User: The target is a tail assembly chaperone from Corynebacterium: MSAPSYDTIRAARAARLATDPFDPHKHSLMSHTPDGLPGGFLTLPDLGEAQMLAMREGMDLLCRLHDDDLVEEWIGDILTLAQDPETVGLLMVNVIRGIAPVLAARMGTDTHEHARELYRGFAFDAWMKNFNEKEAA

The starting design is a 66-residue minibinder: MDDFEKAMKEYFKFLLVEQFGYKEGSPELDRKAEEMLKNFLKKYPKDAEYLRLQFEFLKARGFLPN

In silico complex, binder last:
Amino acid sequence: MSAPSYDTIRAARAARLATDPFDPHKHSLMSHTPDGLPGGFLTLPDLGEAQMLAMREGMDLLCRLHDDDLVEEWIGDILTLAQDPETVGLLMVNVIRGIAPVLAARMGTDTHEHARELYRGFAFDAWMKNFNEKEAA
Amino acid sequence: MDDFEKAMKEYFKFLLVEQFGYKEGSPELDRKAEEMLKNFLKKYPKDAEYLRLQFEFLKARGFLPN
């Protein structure tokens, strides 16, 4: 079988999204006051669906690295899928988590422990920095 | 198991070590990763098909090790 072109990847991506669209507002959470009364509603995506989407989109980004215009398009695609900044953050954390082991595999067996240290440091530090900066603000 | 499935199993092994405390090289790790692979392929066949396509693209361009 000949290797797929990126046009084939693009068509497959469109088909997956048409078959199974991502809804960043799929679930509602009701907050409560200390007295147990409803405080308001928040919406969020299904976390498993977001994780799966992020894995597919992370792999798609890797498939676009040969073309800077495709990478810029990917950024716009993520913004369109997420629709709001909170969902952008959720997706990007999971994109990083999904592609870090793929990058480790590219570095080879002798670098797996180094890649694991990068994975733990990158994903954890980025996540912790986001929380710490929000808390400080 | 083809190259994609082997790569997915290695991905699950990586996660099991990093997030669930499994010991590198243990038979429990290998058994659990195999279980996760089988369950993933059964539960998410359309996603697995698309990920396989992406894997073949990356492999053909030399991004992934043989």
């Amino acid at each position: 079988m000949s290797a797929p072109s990126y046009d084939t990847i693009r068509a497959a991506r469109a088909a997956r999204l048409a078959t199974d669209p991502f809804d960043p507002h799929k679930h509602s959470l009701m907050s409560h006051t200390p007295d147990g009364l409803p405080g308001g509603f928040l919406t969020l995506p299904d976390l498993g669906e977001a994780q799966m989407l992020a894995m597919r989109e992370g792999m798609d980004l890797l498939c676009r690295l040969h073309d800077d215009d495709l990478v810029e398009e990917w950024i716009g695609d993520i913004l369109t899928l997420a629709q709001d900044p909170e969902t952008v953050g959720l997706l990007m954390v999971n994109v990083i988590r999904g592609i870090a082991p793929v990058l480790a595999a590219r570095m080879g067996t002798d670098t797996h422990e180094h890649a694991r240290e990068l994975y733990r440091g990158f994903a954890f530090d980025a996540w912790m920095k986001n929380f710490n900066e929000k808390e400080a603000a | 198991m083809d190259d994609f499935e082997k790569a997915m199993k290695e991905y699950f092994k990586f996660l099991l070590v990093e997030q669930f405390g499994y010991k590198e090289g243990s038979p429990e790790l290998d058994r659990k990763a195999e279980e996760m692979l089988k369950n993933f392929l059964k539960k998410y066949p359309k996603d697995a098909e698309y990920l396989r396509l992406q894997f073949e693209f990356l492999k053909a361009r030399g991004f992934l090790p043989n």

Where does it sit?

Advisor: On a mostly helical surface. The binder's third helix runs across target I9, M55, M59 and C63, with R16 and R56 near one end, while its first helix meets target P101, R116 and Y119. All structures and binding effects here are computed, not measured. Each candidate mutates the binder and is compared with the template, the best design so far.

User: The first candidate has Y11R and K46R. Y11 rests on target M55, G98 and P101, and K46 on R16. Does it bind more or less avidly?

Advisor: Far less avidly, the prediction suggests, with no reliable pose. Arginine may be a poor substitute for a ring on a nonpolar patch, but the two effects cannot be separated.

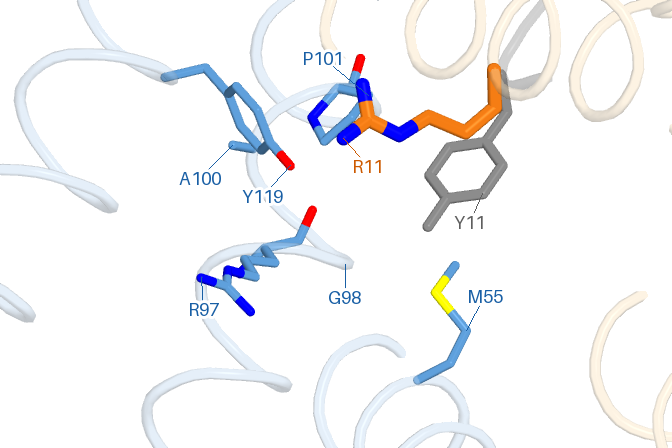
Y11R near target M55, G98 and P101, with the old side chain gray, the new one orange and target residues blue. Throughout, dashed lines are the polar contacts of just the one model drawn; the text counts only contacts that most of the models share.

User: E18 forms salt bridges with target R116 and R120, and L64 grazes V102 and R106. What is the expected effect of E18M, K46R and L64Y together?

Advisor: They are expected to diminish binding greatly, and the binder has no dependable placement. A nonpolar methionine may sit badly between arginines, though any of the three could be responsible.

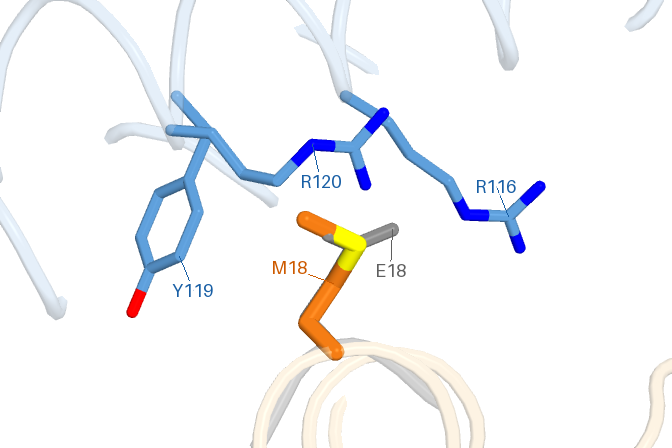
E18M beside target R116, Y119 and R120.

User: Is binding lower or higher with E18V alone, at that same spot by target R116 and R120?

Advisor: Predicted binding is much lower, with no trustworthy pose. Valine is greasy and a poor helix former, which probably suits neither this helix nor the charged surroundings.

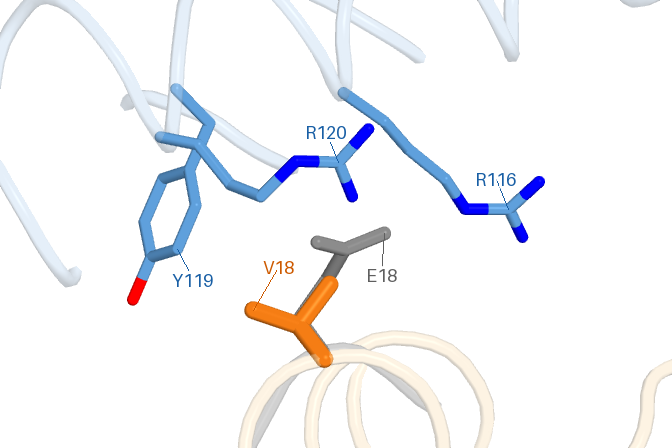
E18V beside target R116, Y119 and R120.

User: Q19 only brushes target Y119. Does Q19E make a better or a worse binder?

Advisor: A better one, as modelled. E19 forms a salt bridge with target R97 and a hydrogen bond to Y119. Glutamate keeps glutamine's size while adding a charge that complements the arginine, which likely explains the gain. This becomes the template.

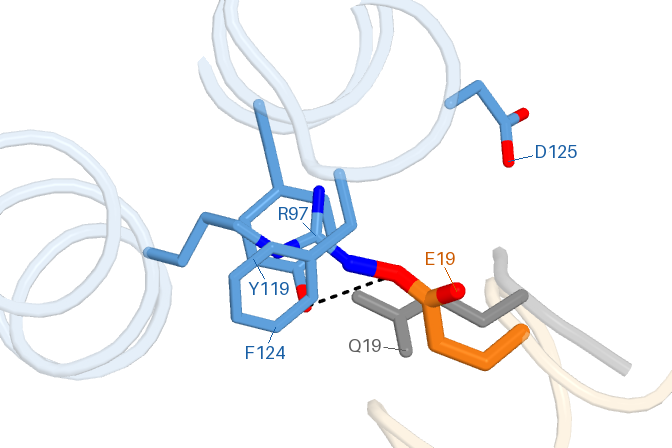
Q19E with target R97 and Y119.

User: K46 lies against target R16, and E56 against P4. Could K46R with E56F boost avidity?

Advisor: No, the pair is predicted to reduce binding sharply, leaving no credible pose. K46R has now appeared in three such candidates, but never alone, so its role remains uncertain.

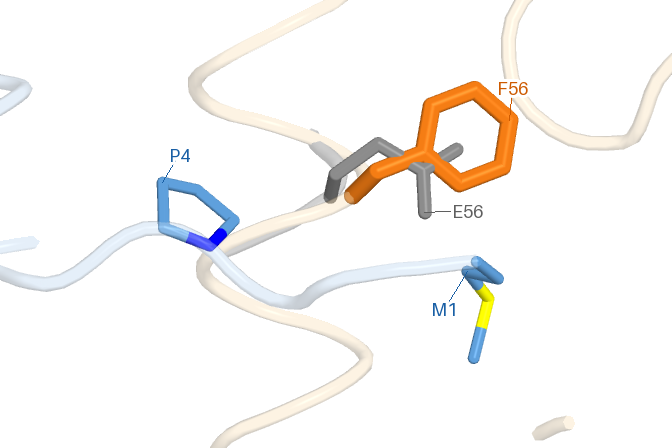
E56F near target M1 and P4.

User: N39 has no steady contact, Y44 touches target M52, and F57 nestles among P4, S5, Y6, I9 and C63. True or false: N39E, Y44E and F57Y together boost affinity.

Advisor: True, predicted affinity goes up, and all three enter the template. Y57 keeps the same neighbors, and neither glutamate holds a contact. Binder R61 gains a hydrogen bond to target H66, while a few packing contacts with P4 and R56 disappear. Tyrosine plausibly preserves the ring's fit, but no single mutation can take the credit.

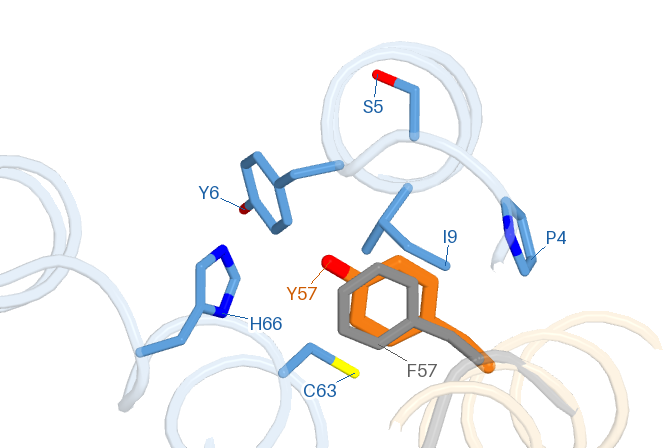
F57Y among target P4, S5, Y6, I9, C63 and H66.

User: F14 sits against target P101, A115, R116 and Y119, and L53 against T8 and I9. After F14L and L53M, is binding more or less avid?

Advisor: Much less avid, it seems, as the model settles on no firm pose. Both replacements remain hydrophobic, so shape probably matters at one or both positions.

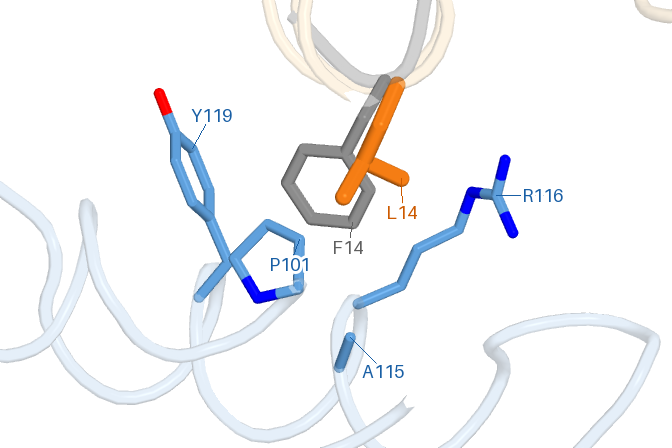
F14L with target P101, A115, R116 and Y119.

User: Y50 lies along target A12, R13, R16 and R56, and Y57 fills the hollow by Y6, I9 and C63. What should Y50M with Y57I do?

Advisor: They are expected to weaken binding severely, with no convincing pose. Two broad rings vanish at once, probably leaving too little to cover these surfaces, though their separate shares are unknown.

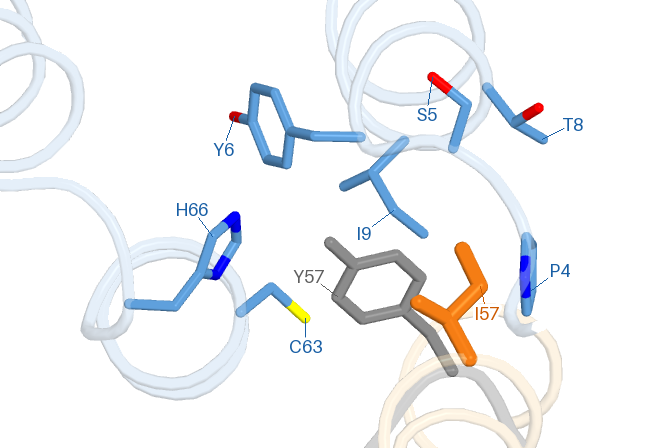
Y57I among target P4, Y6, I9 and C63.

User: In this template, L15 contacts target Y119, and L51 contacts only M52. Is binding lower or higher after L15Q and L51F?

Advisor: Higher, by prediction, and both are carried forward. Q15 makes no lasting contact, while F51 spans target M52, M55, R56 and M59. Binder Y11 now packs against target G98 and V102 and hydrogen-bonds to the G98 backbone, though binder F14 loses target A115. Flexible methionines mold well around aromatic rings, so F51 is a plausible contributor, although it is not isolated here.

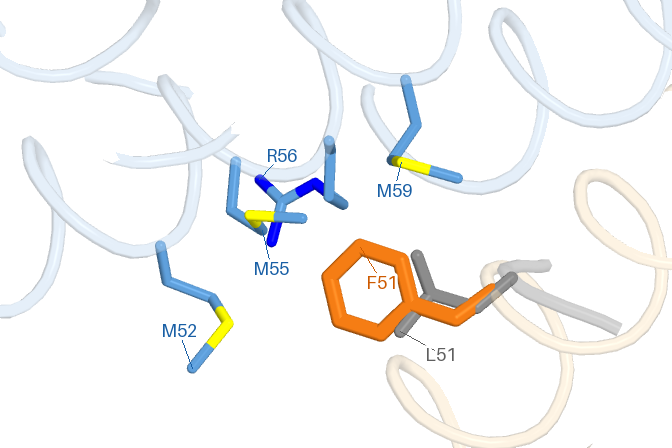
L51F against target M52, M55, R56 and M59.

User: Q15 has no steady partner, A60 touches target P4, and F63 rests on L62 and R106, its backbone hydrogen-bonded to R106. Do Q15M, A60E and F63L give a better or a worse binder?

Advisor: A far worse one in the prediction, without a reliable pose. Crowding at target P4 or loss of the ring beside R106 could be the cause, but the three are confounded.

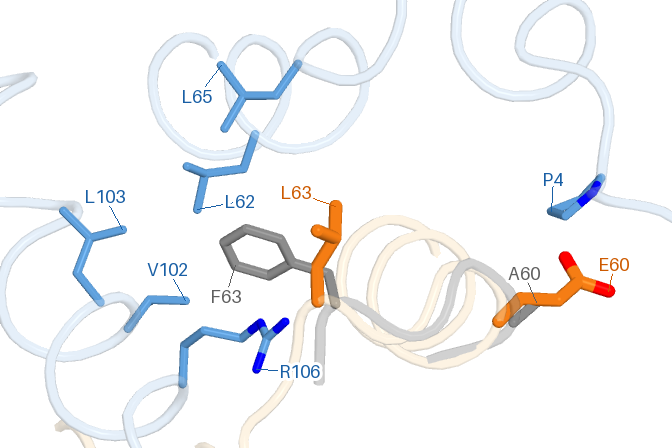
F63L and A60E with target P4, L62 and R106.

User: E18 now has one salt bridge, to target R120. Could E18S boost avidity?

Advisor: No, predicted binding stays about level, and the template keeps E18. S18 hardly reaches target R116 or R120, so the bridge appears dispensable here. A small polar residue may be tolerated where valine is not, although this template also differs from the earlier one, including its neighboring E19.

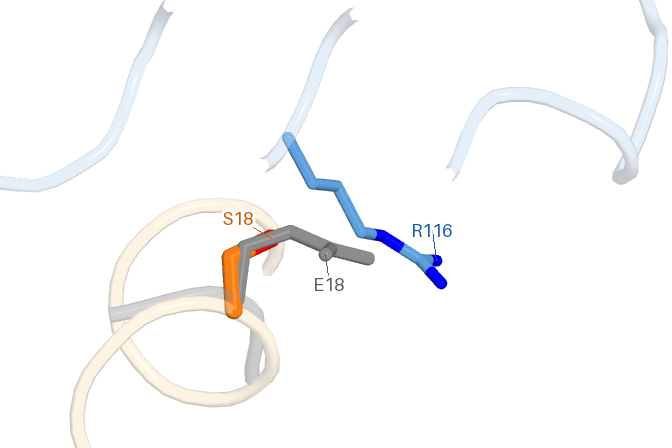
E18S near target R116.

User: F51 covers target M52, M55, R56 and M59. True or false: F51M boosts affinity.

Advisor: False; computed affinity goes down. M51 keeps the first three contacts but loses M59, and binder Y11 loses its hold on target G98 and V102, including the hydrogen bond. This single mutation suggests that the ring both fills the methionine patch and helps seat Y11.

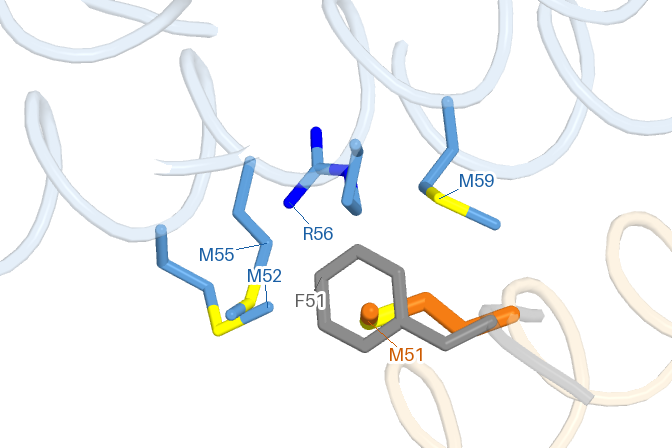
F51M against target M52, M55, R56 and M59.

User: K13 has no stable contact, and K46 touches target R16 and T19. Q54 lies against M59 and C63 and hydrogen-bonds to the R56 backbone. With K13W, K46Y and Q54N, does the binder hold more or less avidly?

Advisor: Far less avidly, the model indicates. W13 finds no steady partner, Y46 retains only target R16, and N54 shifts its hydrogen bond to the D60 backbone. Binder Y11 loses its G98 hydrogen bond and V102 contact, and binder Y50 leaves target R16, despite some new packing elsewhere. The shorter amide may reseat the helix, but it is not tested alone.

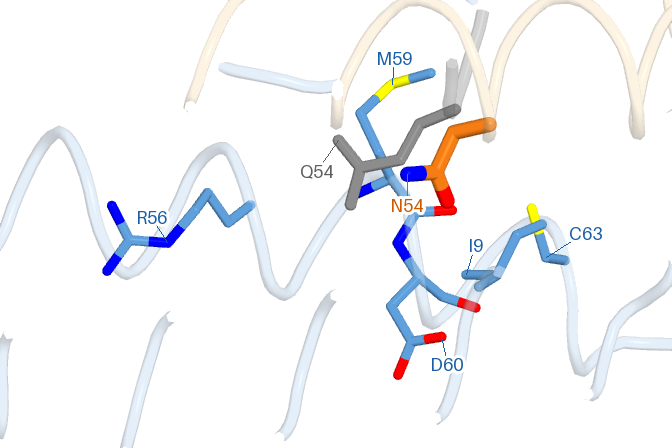
Q54N with target R56, M59, D60 and C63.

User: L53 leans on target T8 and I9. What is the expected effect of L53Y?

Advisor: It is expected to diminish binding drastically, and no dependable pose emerges. This spot against the target helix probably fits a compact side chain and lacks room for tyrosine.

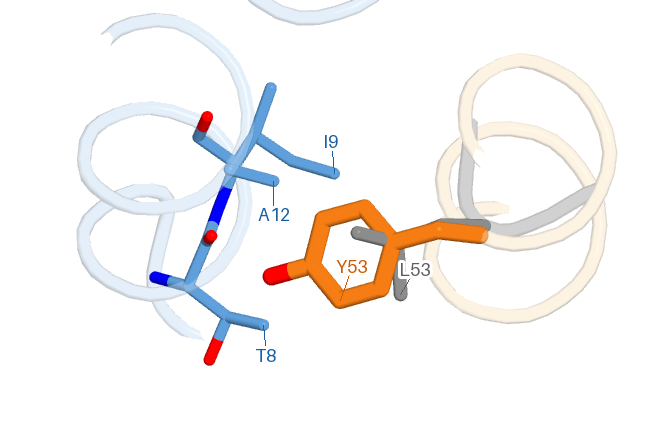
L53Y beside target T8, I9 and A12.

User: F14 contacts target P101, R116 and Y119, F51 the methionine patch, and F63 target L62 and R106. Is binding lower or higher after F14Y, F51Y and F63L?

Advisor: Far lower, as computed, with no well-defined pose. Burying a hydroxyl without a partner is costly, which could apply to either tyrosine, but F63L clouds the interpretation.

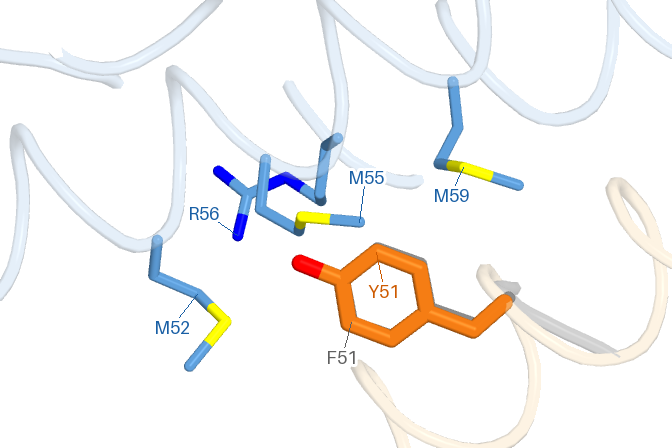
F51Y against target M52, M55, R56 and M59.

User: Does F14K alone, replacing the ring against target P101, R116 and Y119, make a better or a worse binder?

Advisor: A much worse one is predicted, with no secure placement. Lysine gives up the flat packing surface and brings positive charge near target R116, and both probably hurt.

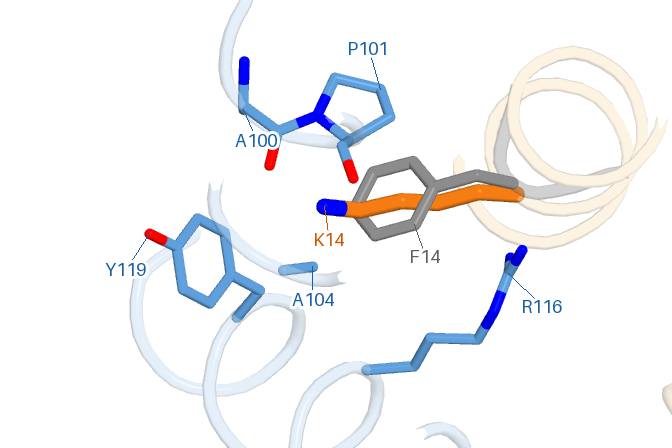
F14K with target P101, R116 and Y119.

User: D47 forms salt bridges with target R16 and R56 and touches M52, while F63 sits on L62 and R106. Could D47E with F63L boost avidity?

Advisor: No, predicted binding falls steeply. E47 keeps both bridges but comes close to the like-charged target D20. L63 only skims target R106, losing the backbone hydrogen bond and the L62 contact, and binder A60 and R61 stop packing against target P4. Repulsion and a loosened binder tail could each contribute.

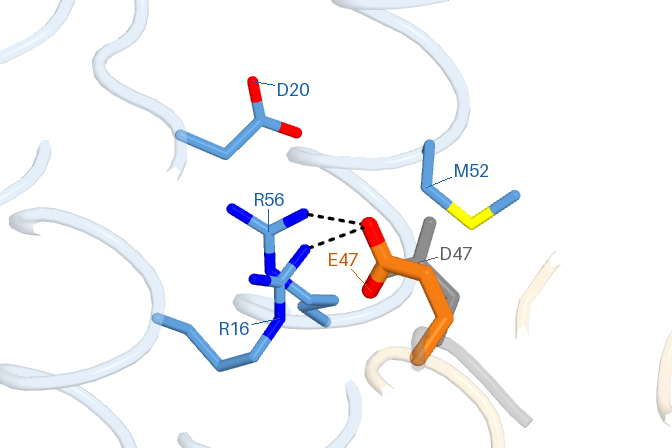
D47E with target R16, D20, M52 and R56.

User: Which design comes out best overall?

Advisor: The template carrying L15Q, Q19E, N39E, Y44E, L51F and F57Y, predicted to bind far better than the start, with a confidently modelled interface: MDDFEKAMKEYFKFQLVEEFGYKEGSPELDRKAEEMLKEFLKKEPKDAEYFRLQFEYLKARGFLPN

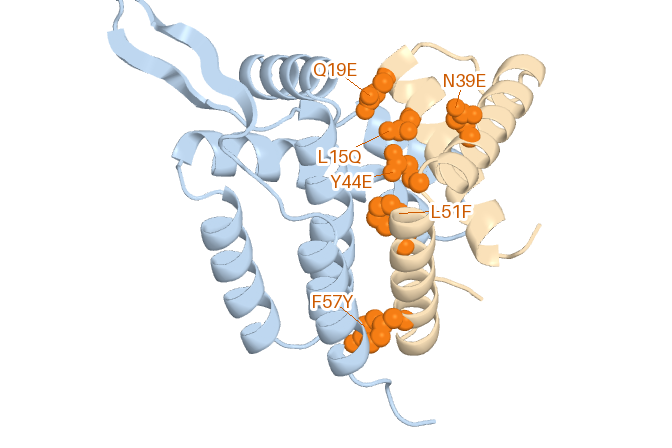
The final complex, with the target pale blue, the binder pale orange and side chains that differ from the start as orange spheres.

User: What does this target want from a binder?

Advisor: The predictions favor an aromatic-rich face. Single mutations support phenylalanine at binder position 51, on the target's methionines, phenylalanine at 14, against target P101 and Y119, and a compact leucine at 53. Binder Y11, Y50, Y57 and F63 also carry the interface, although their replacements are only tested in combination.

Polar groups complete the fit. Binder D47 pairs with target R16 and R56, while binder Q54 and Y57 hydrogen-bond to the target backbone and binder R61 to target H66. Glutamate is favored at 19, although its bridge to target R97 is not among the final model's contacts. Position 18 accepts glutamate or serine.

The predictions argue against valine at 18, lysine at 14, methionine at 51 and tyrosine at 53. K46R and F63L appear only in much weaker candidates, but always with other mutations, so they remain suspects.